# Antibody variants against a MoaD/ThiS family protein

Our target is a MoaD/ThiS family protein from Alphaproteobacteria: MVEVTLWGSLAALAGGKSKVEIEAKDIRELFRKLAEQYPGLEPLIEKGIAVAIDGTIYRDTWSKELPQGAEIFLLPRLAGG

We start from this antibody Fv, with each chain numbered sequentially: VH: QVQLQESGPGLVKPSETLSLTCTVSGFSVSSYYLHWVRQAPGKGLEWLGVILGKNLALYNTPFTSRLTISVDTSKNQFSLKLSSVTAADTAVYYCARYDGGVIDHWGQGTLVTVSS VL: EIVLTQSPDFQSVTPKEKVTITCRASQSIDIFLHWYQQKPDQSPKLLIKHASELMSGIPSRFSGSGSGTDFTLTINSLEAEDAATYYCQQDYGSYFTFGQGTKLEIK

Backbone model:
Amino acid sequence: MVEVTLWGSLAALAGGKSKVEIEAKDIRELFRKLAEQYPGLEPLIEKGIAVAIDGTIYRDTWSKELPQGAEIFLLPRLAGG
Amino acid sequence: QVQLQESGPGLVKPSETLSLTCTVSGFSVSSYYLHWVRQAPGKGLEWLGVILGKNLALYNTPFTSRLTISVDTSKNQFSLKLSSVTAADTAVYYCARYDGGVIDHWGQGTLVTVSS
Amino acid sequence: EIVLTQSPDFQSVTPKEKVTITCRASQSIDIFLHWYQQKPDQSPKLLIKHASELMSGIPSRFSGSGSGTDFTLTINSLEAEDAATYYCQQDYGSYFTFGQGTKLEIK
Repeated sequence: MVEVTLWGSLAALAGGKSKVEIEAKDIRELFRKLAEQYPGLEPLIEKGIAVAIDGTIYRDTWSKELPQGAEIFLLPRLAGG
Repeated sequence: QVQLQESGPGLVKPSETLSLTCTVSGFSVSSYYLHWVRQAPGKGLEWLGVILGKNLALYNTPFTSRLTISVDTSKNQFSLKLSSVTAADTAVYYCARYDGGVIDHWGQGTLVTVSS
Repeated sequence: EIVLTQSPDFQSVTPKEKVTITCRASQSIDIFLHWYQQKPDQSPKLLIKHASELMSGIPSRFSGSGSGTDFTLTINSLEAEDAATYYCQQDYGSYFTFGQGTKLEIK
């Protein structure tokens, strides 16, 4: 079980919740479950959501594991970066 | 009352580091997302970055290599450091609070001039 | 990068006229577009959030509309105190951006 914080428009598209608890081992499973629970997030996931894990930003590494107790942020696609 | 106030040197020499502090009252720096925005004389608003968590800040792309935003919860302050400044960094610098999906409070702004 | 392009850059206006300012986004940003007013030597002031929601204490002559890529700020019956620069701003993406500004002056 991990707690993720939704930045920017992601919170509004997740029913207004800025923090969500999800059982996921890696980013791929996290995105699948988020799209199932919050269909409004699916277009942004498809465009690319970056994941910050303890201050390190992962853009396209969906196999990255989610450590328990990590500080996790979901960031809408980082343009230009 | 929610207040934000920028402070720091008004004059910085080229190639040096611009350093500013935002002192807040009426809320805790740890409870809100805090931003820096600047405005060059006669120009528009330019978003610099935000501090999100203890170990995470987002910086606008042109500033990624030069900008550091940090927070000091014991002093209820957050700060900006911009390294290797040039005349293009001359601007009014604002700190601002993000709440309810918007930037809802701004500091008064402080002019920083980069000149020899 | 989500670019916001405002139109016009500048407008000289007569009091009591209706004024329309537009903001176009380089990609869809849903309703995540906000409008600010900045008077000379002052900090920006939030007028409208989420395209159309008027902030408390803002006169009802201000209104906003739009979604997706095209947004409009309207001032019905301009008053002299409305002489200012107006900015749109988006927070749809992780990086916020502002439009370049629209300056309104009183004729």

All structures and binding effects here are model predictions, so experiments might show something different.

Variant 1. We begin with heavy-chain Val50Ile and Leu56His. The valine touches target Trp7, and the leucine meets target Ala52, Ile57 and Phe73. This variant is a worse predicted binder than the starting design. Its placement is uncertain, but polar histidine may suit that hydrophobic patch poorly, or isoleucine may crowd the tryptophan.

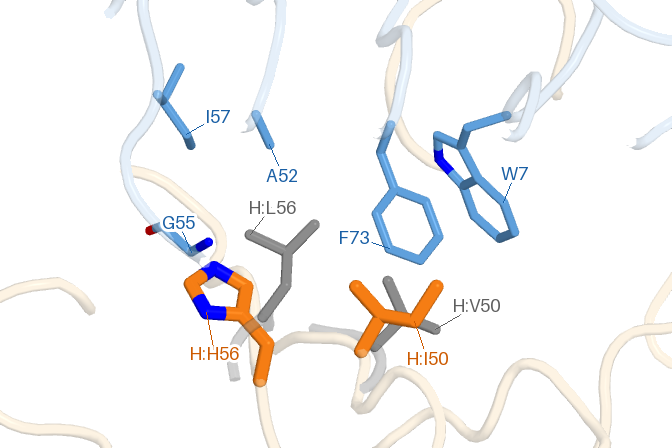
Heavy-chain Val50Ile and Leu56His are overlaid on the earlier pose, with old side chains gray, new ones orange, and target residues including Trp7, Ile57 and Phe73 blue. Here and below, any dashes link polar atoms that lie close in one sampled model; the discussion ignores those that don't recur across predictions.

Variant 2. Next come heavy-chain Gly53Val and light-chain Ser94Phe. The glycine grazes target Glu71 and Phe73, while the serine hydrogen-bonds with target Trp7 and Pro76 and touches Leu78. What the pair does to predicted binding is weaken it greatly. No reliable pose emerges. Both changes add bulk where room may be scarce, and phenylalanine lacks serine's hydrogen-bonding hydroxyl.

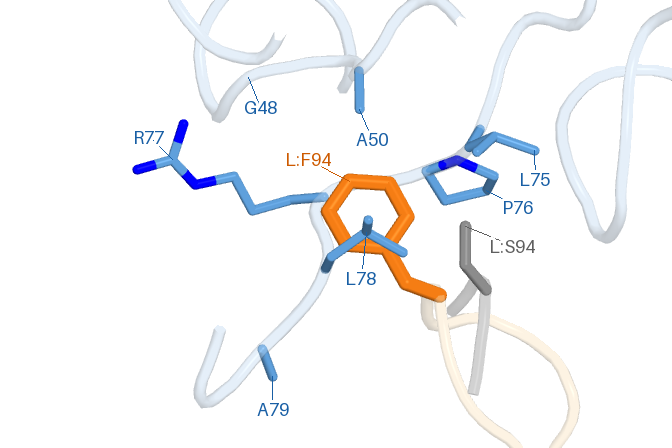
Light-chain Ser94Phe is overlaid on the earlier pose near target Pro76, Arg77 and Leu78.

Variant 3. Light-chain Gly93Leu replaces a residue that only brushes target Pro76. It appears to improve modelled binding, and we carry it forward. Leucine rests against target Arg77 and makes a backbone hydrogen bond to target Trp7. Light-chain Ser94 loses its own bond to that tryptophan, and light-chain Tyr95 leaves target Leu78, but the added packing probably outweighs this.

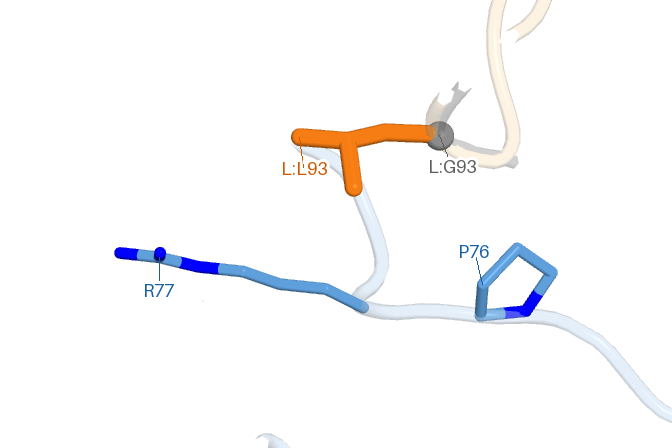
Light-chain Gly93Leu is shown beside target Pro76 and Arg77.

Variant 4. Consider heavy-chain His35Tyr, where the histidine lies against target Trp7. Relative to the running best, predicted affinity is lowered. The new contacts cannot be assigned reliably, though the larger ring may leave too little room for the tryptophan.

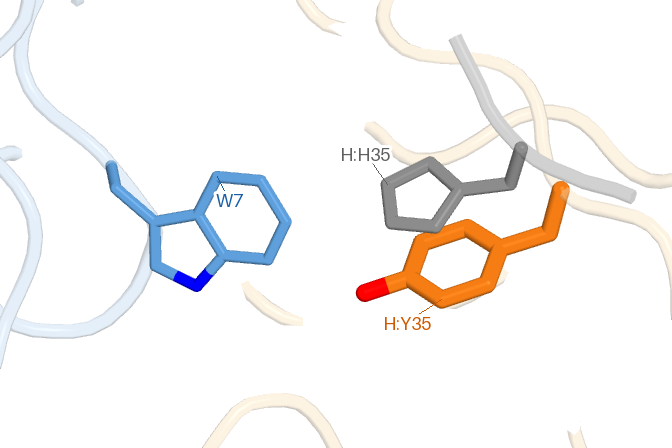
Heavy-chain His35Tyr is shown with target Trp7.

Variant 5. Now we pair heavy-chain Leu58Ile with light-chain Leu93Gly. The first leucine touches target Leu75, and the second contacts target Trp7 and Arg77. This variant is predicted to be a far worse binder than the running best, and its pose is unresolved. Undoing variant 3 probably contributes, but we cannot separate out the isoleucine's share.

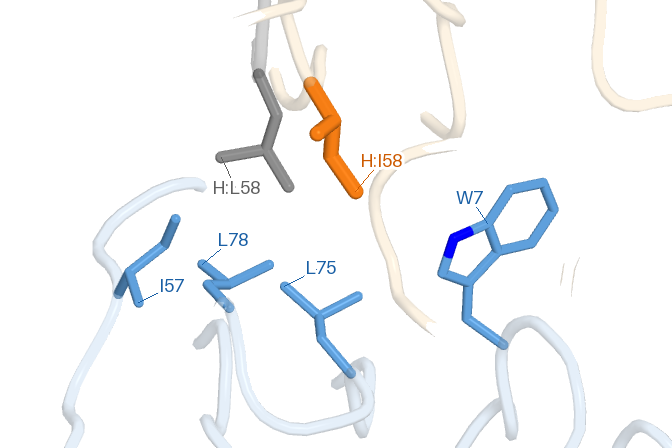
Heavy-chain Leu58Ile is shown among target Trp7, Ile57, Leu75 and Leu78.

Variant 6. Here the changes are heavy-chain Leu52Pro and Gly101Thr. The leucine sits against target Phe73 and Leu75, and the glycine skims target Gly8. Their effect is to strengthen predicted binding, so both join the running best. Proline meets target Trp7 and Phe73, and threonine reaches target Ala11. Heavy-chain Asn55 gains contact with target Asp54 and a backbone hydrogen bond to Glu71, although some packing is lost, including that of light-chain Phe96 on target Trp7. Proline may stiffen its loop and threonine may fill a gap; either could account for the gain.

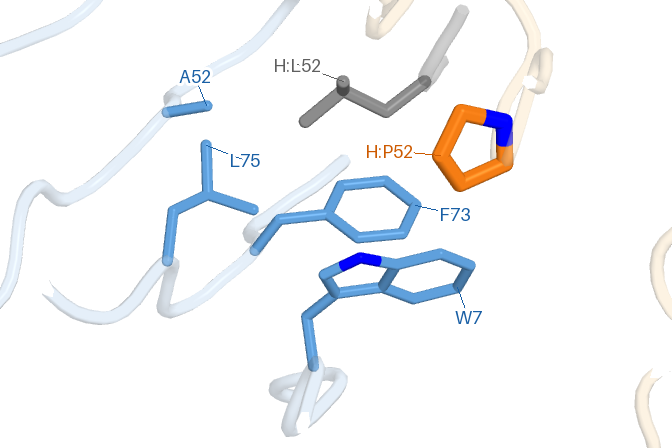
Heavy-chain Leu52Pro is shown with target Trp7, Phe73 and Leu75.

Variant 7. Light-chain Asp91Asn alters a residue whose backbone hydrogen-bonds to that of target Ser9. It appears to improve computed binding greatly, and we keep it. The backbone bond persists, and light-chain Phe96 regains target Trp7. Asparagine is about the size of aspartate but neutral, so it may avoid the cost of burying a charge.

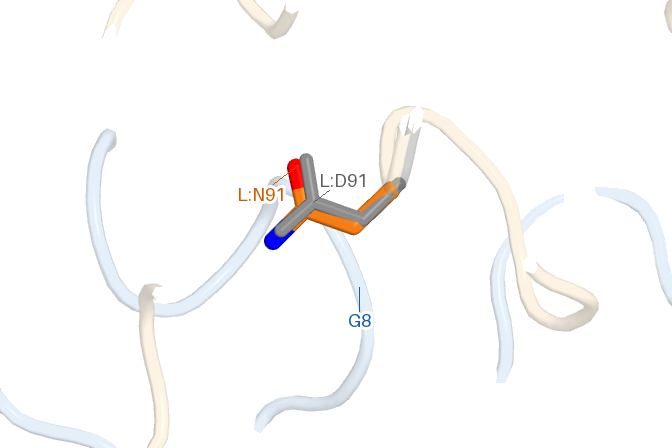
Light-chain Asp91Asn is shown near target Gly8.

Variant 8. Take light-chain Asn91Gln, at that same backbone contact with target Ser9. Expected affinity falls far below that of the running best. The bond survives again, but light-chain Phe96 loses target Trp7. Neutrality alone seems insufficient: glutamine's extra methylene may disturb the packing nearby.

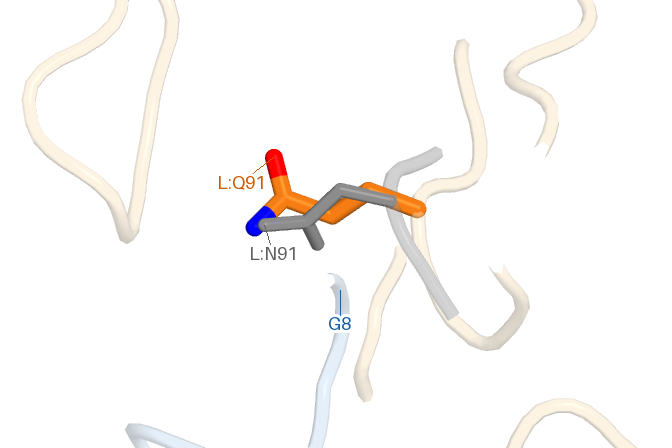
Light-chain Asn91Gln is shown near target Gly8.

Variant 9. Light-chain Phe32Gln replaces a ring lying across target Ser9, Ala12 and Leu13. The variant is a much worse predicted binder than the running best. Glutamine touches only the serine, and light-chain Gln27 loses its hydrogen bond to target Arg77. A flexible polar side chain probably covers this largely nonpolar helical surface poorly.

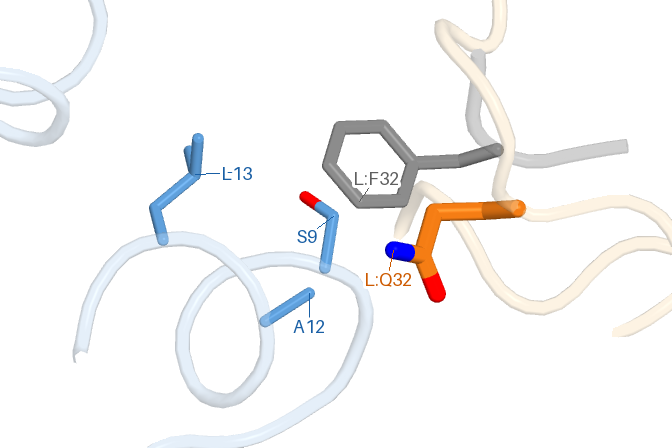
Light-chain Phe32Gln is shown against target Ser9, Ala12 and Leu13.

Variant 10. We turn to light-chain Asn91Thr and Leu93Gly. The asparagine has its backbone bond to target Ser9, and the leucine now rests on target Pro76 and Arg77. What these changes do to modelled binding is weaken it sharply. Threonine keeps the bond, but glycine makes only glancing contact, and neighboring light-chain Tyr92 and Ser94 lose interactions with target Leu44 and Pro76, respectively. The loop may loosen without leucine, though branched threonine could also contribute.

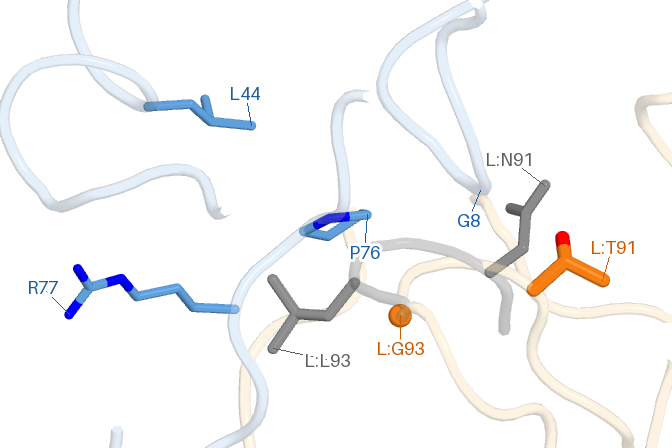
Light-chain Asn91Thr and Leu93Gly are shown with target Gly8, Leu44, Pro76 and Arg77.

Variant 11. Heavy-chain Gly100Glu comes with light-chain Tyr92Asn. The glycine lightly touches target Gly8, Ala11 and Ser18; the tyrosine hydrogen-bonds to target Ser9 and leans on Leu44. The pair appears to impair predicted binding severely. Glutamate gains a hydrogen bond to target Ser18, while asparagine still bonds to target Ser9 but misses Leu44. Light-chain Asn91 also loses its backbone bond. Lost aromatic packing, added charge, or both may outweigh the new interaction.

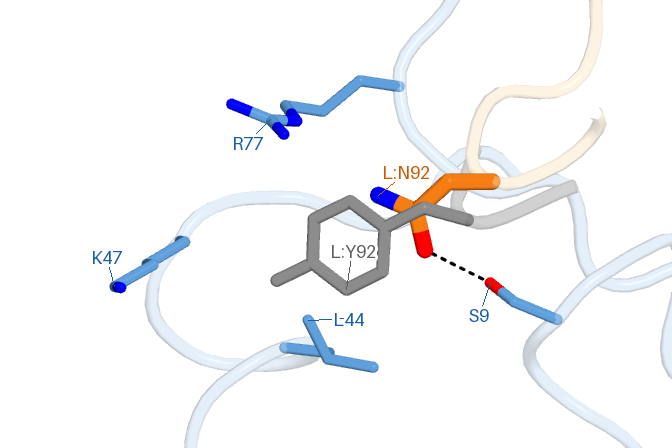
Light-chain Tyr92Asn is shown with target Ser9, Leu44, Lys47 and Arg77.

Variant 12. Consider heavy-chain Tyr33Leu with light-chain Tyr92Gln. The first tyrosine touches target Trp7, and the second target Ser9 and Leu44. Relative to the running best, computed affinity is greatly lowered. Leucine still meets the tryptophan and glutamine hydrogen-bonds to the serine, but contact with target Leu44 disappears, as do some light-chain interactions with target Pro76 and Arg77. Hydrogen bonds may be a poor substitute for aromatic packing here, although neither change is tested alone.

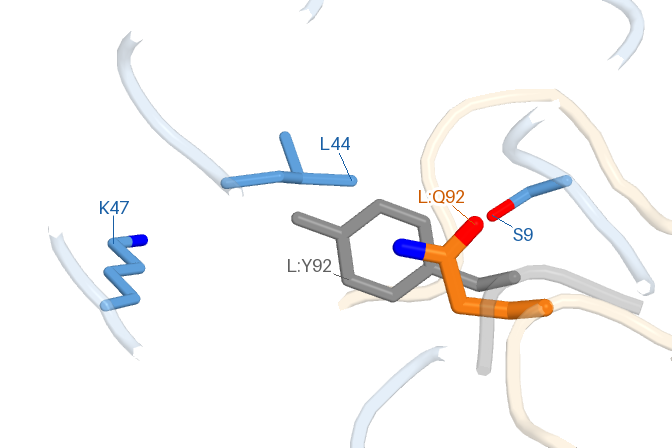
Light-chain Tyr92Gln is shown beside target Ser9, Leu44 and Lys47.

Variant 13. Heavy-chain Tyr33Leu, beside target Trp7, now accompanies light-chain Phe32Ile, which replaces the ring over target Ser9, Ala12 and Leu13. This variant is a worse predicted binder than the running best. Leucine retains the tryptophan, isoleucine reaches only the serine, and light-chain His50 picks up target Ala12. Covering this helix may take a ring's reach as well as hydrophobicity, though the heavy-chain change may share the cost.

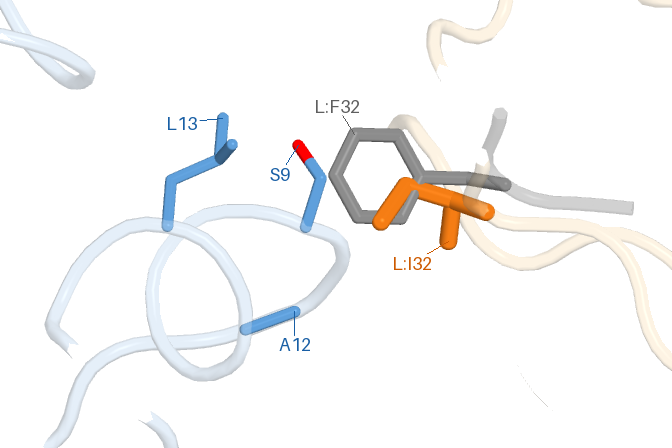
Light-chain Phe32Ile is shown against target Ser9, Ala12 and Leu13.

Variant 14. Heavy-chain Pro52Phe replaces the proline resting on target Trp7 and Phe73. Its effect is to weaken predicted binding greatly. Phenylalanine keeps those partners and adds target Leu75, but heavy-chain Leu56 loses that same residue, and heavy-chain Asn55 loses target Asp54 and Glu71. The large ring probably makes its contacts at the expense of the loop's shape.

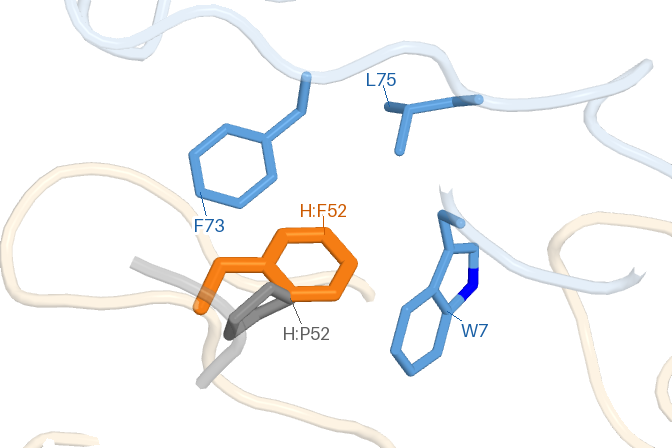
Heavy-chain Pro52Phe is shown with target Trp7, Phe73 and Leu75.

Variant 15. Heavy-chain Thr101Asp alters a residue touching target Ala11, Ala12 and Gly16. It appears to impair modelled binding. Aspartate finds no lasting contact with the target, and light-chain Phe96 parts from target Trp7. These small, uncharged target residues likely offer a carboxylate little in exchange for the water it must shed.

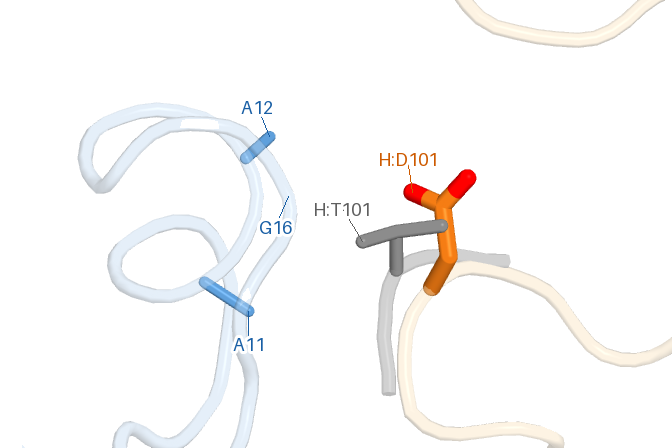
Heavy-chain Thr101Asp is shown near target Ala11, Ala12 and Gly16.

Variant 16. Take heavy-chain Gly100Trp with light-chain Tyr95Leu. The glycine grazes target Gly8, Ala11 and Ser18, while the tyrosine lies on target Leu78 and Ala79 and hydrogen-bonds to the latter's backbone. Predicted affinity drops far below that of the running best. Without a dependable pose, we can only suggest that tryptophan is too bulky or that the tyrosine's ring and hydroxyl are missed.

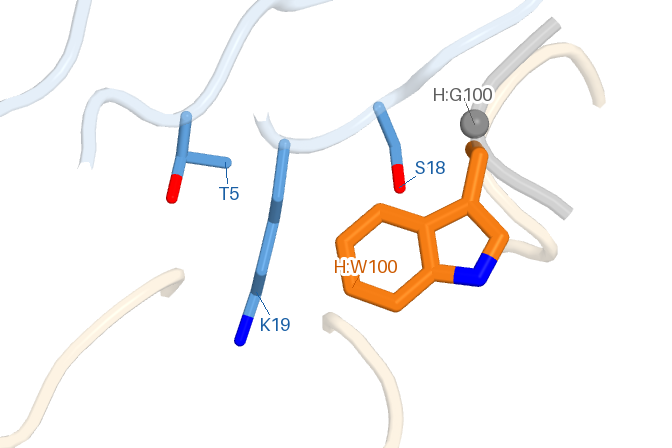
Heavy-chain Gly100Trp is shown near target Thr5, Ser18 and Lys19.

Variant 17. Light-chain Leu93Ile swaps the leucine on target Pro76 and Arg77 for its isomer. This variant is predicted to be a far worse binder than the running best. Isoleucine keeps the arginine but loses the proline, and light-chain Phe96 loses target Trp7. Size is unchanged, so branching closer to the backbone probably spoils the fit.

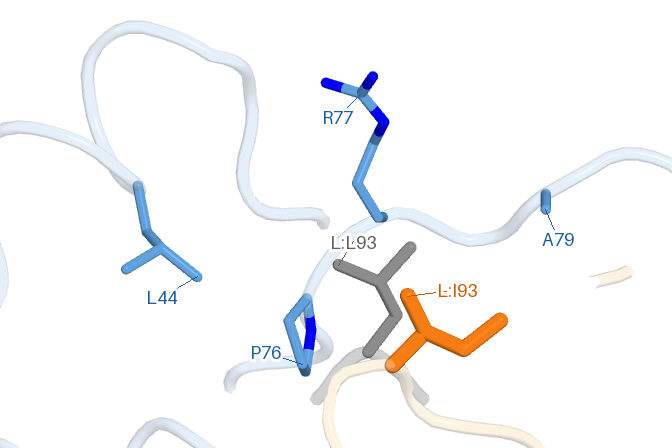
Light-chain Leu93Ile is shown with target Leu44, Pro76, Arg77 and Ala79.

The best design overall is variant 7, which has a confidently modelled interface and is predicted to bind far better than the start. It carries heavy-chain Leu52Pro and Gly101Thr with light-chain Asp91Asn and Gly93Leu.

Here is its sequence: VH: QVQLQESGPGLVKPSETLSLTCTVSGFSVSSYYLHWVRQAPGKGLEWLGVIPGKNLALYNTPFTSRLTISVDTSKNQFSLKLSSVTAADTAVYYCARYDGTVIDHWGQGTLVTVSS VL: EIVLTQSPDFQSVTPKEKVTITCRASQSIDIFLHWYQQKPDQSPKLLIKHASELMSGIPSRFSGSGSGTDFTLTINSLEAEDAATYYCQQNYLSYFTFGQGTKLEIK

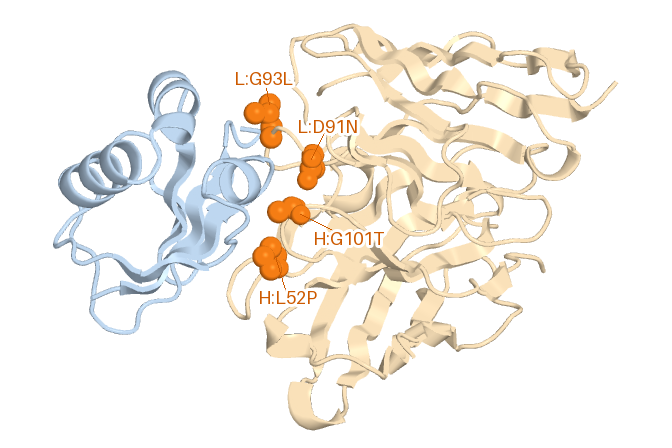
The whole final complex is shown with the target pale blue, the binder pale orange, and side chains that differ from the start as orange spheres.

So what does this target want? The predictions favor enclosing target Trp7 in aromatic and nonpolar side chains: heavy-chain Tyr33, Val50, Pro52, Leu58 and Tyr98, with light-chain Phe96. Next to it, heavy-chain Leu56 covers target Ala52, Phe73 and Leu75. Around target Ala12, they favor a broad ring at light-chain 32 and a small, neutral threonine at heavy-chain 101.

In the third light-chain binding loop, they favor short, neutral asparagine at 91 and tyrosine at 92, both bonded to the backbone of target Ser9. Leucine at 93, serine at 94 and tyrosine at 95 then follow the target from Pro76 to Ala79.

They argue against negative charge at light-chain 91 or heavy-chain 101, and against larger rings at heavy-chain 35 or 52. Extra bulk at heavy-chain 53 or 100 or light-chain 94 is also suspect, though seen only in paired changes. Even conservative swaps call for care, since glutamine at light-chain 91 and isoleucine at light-chain 93 each carry a large predicted cost.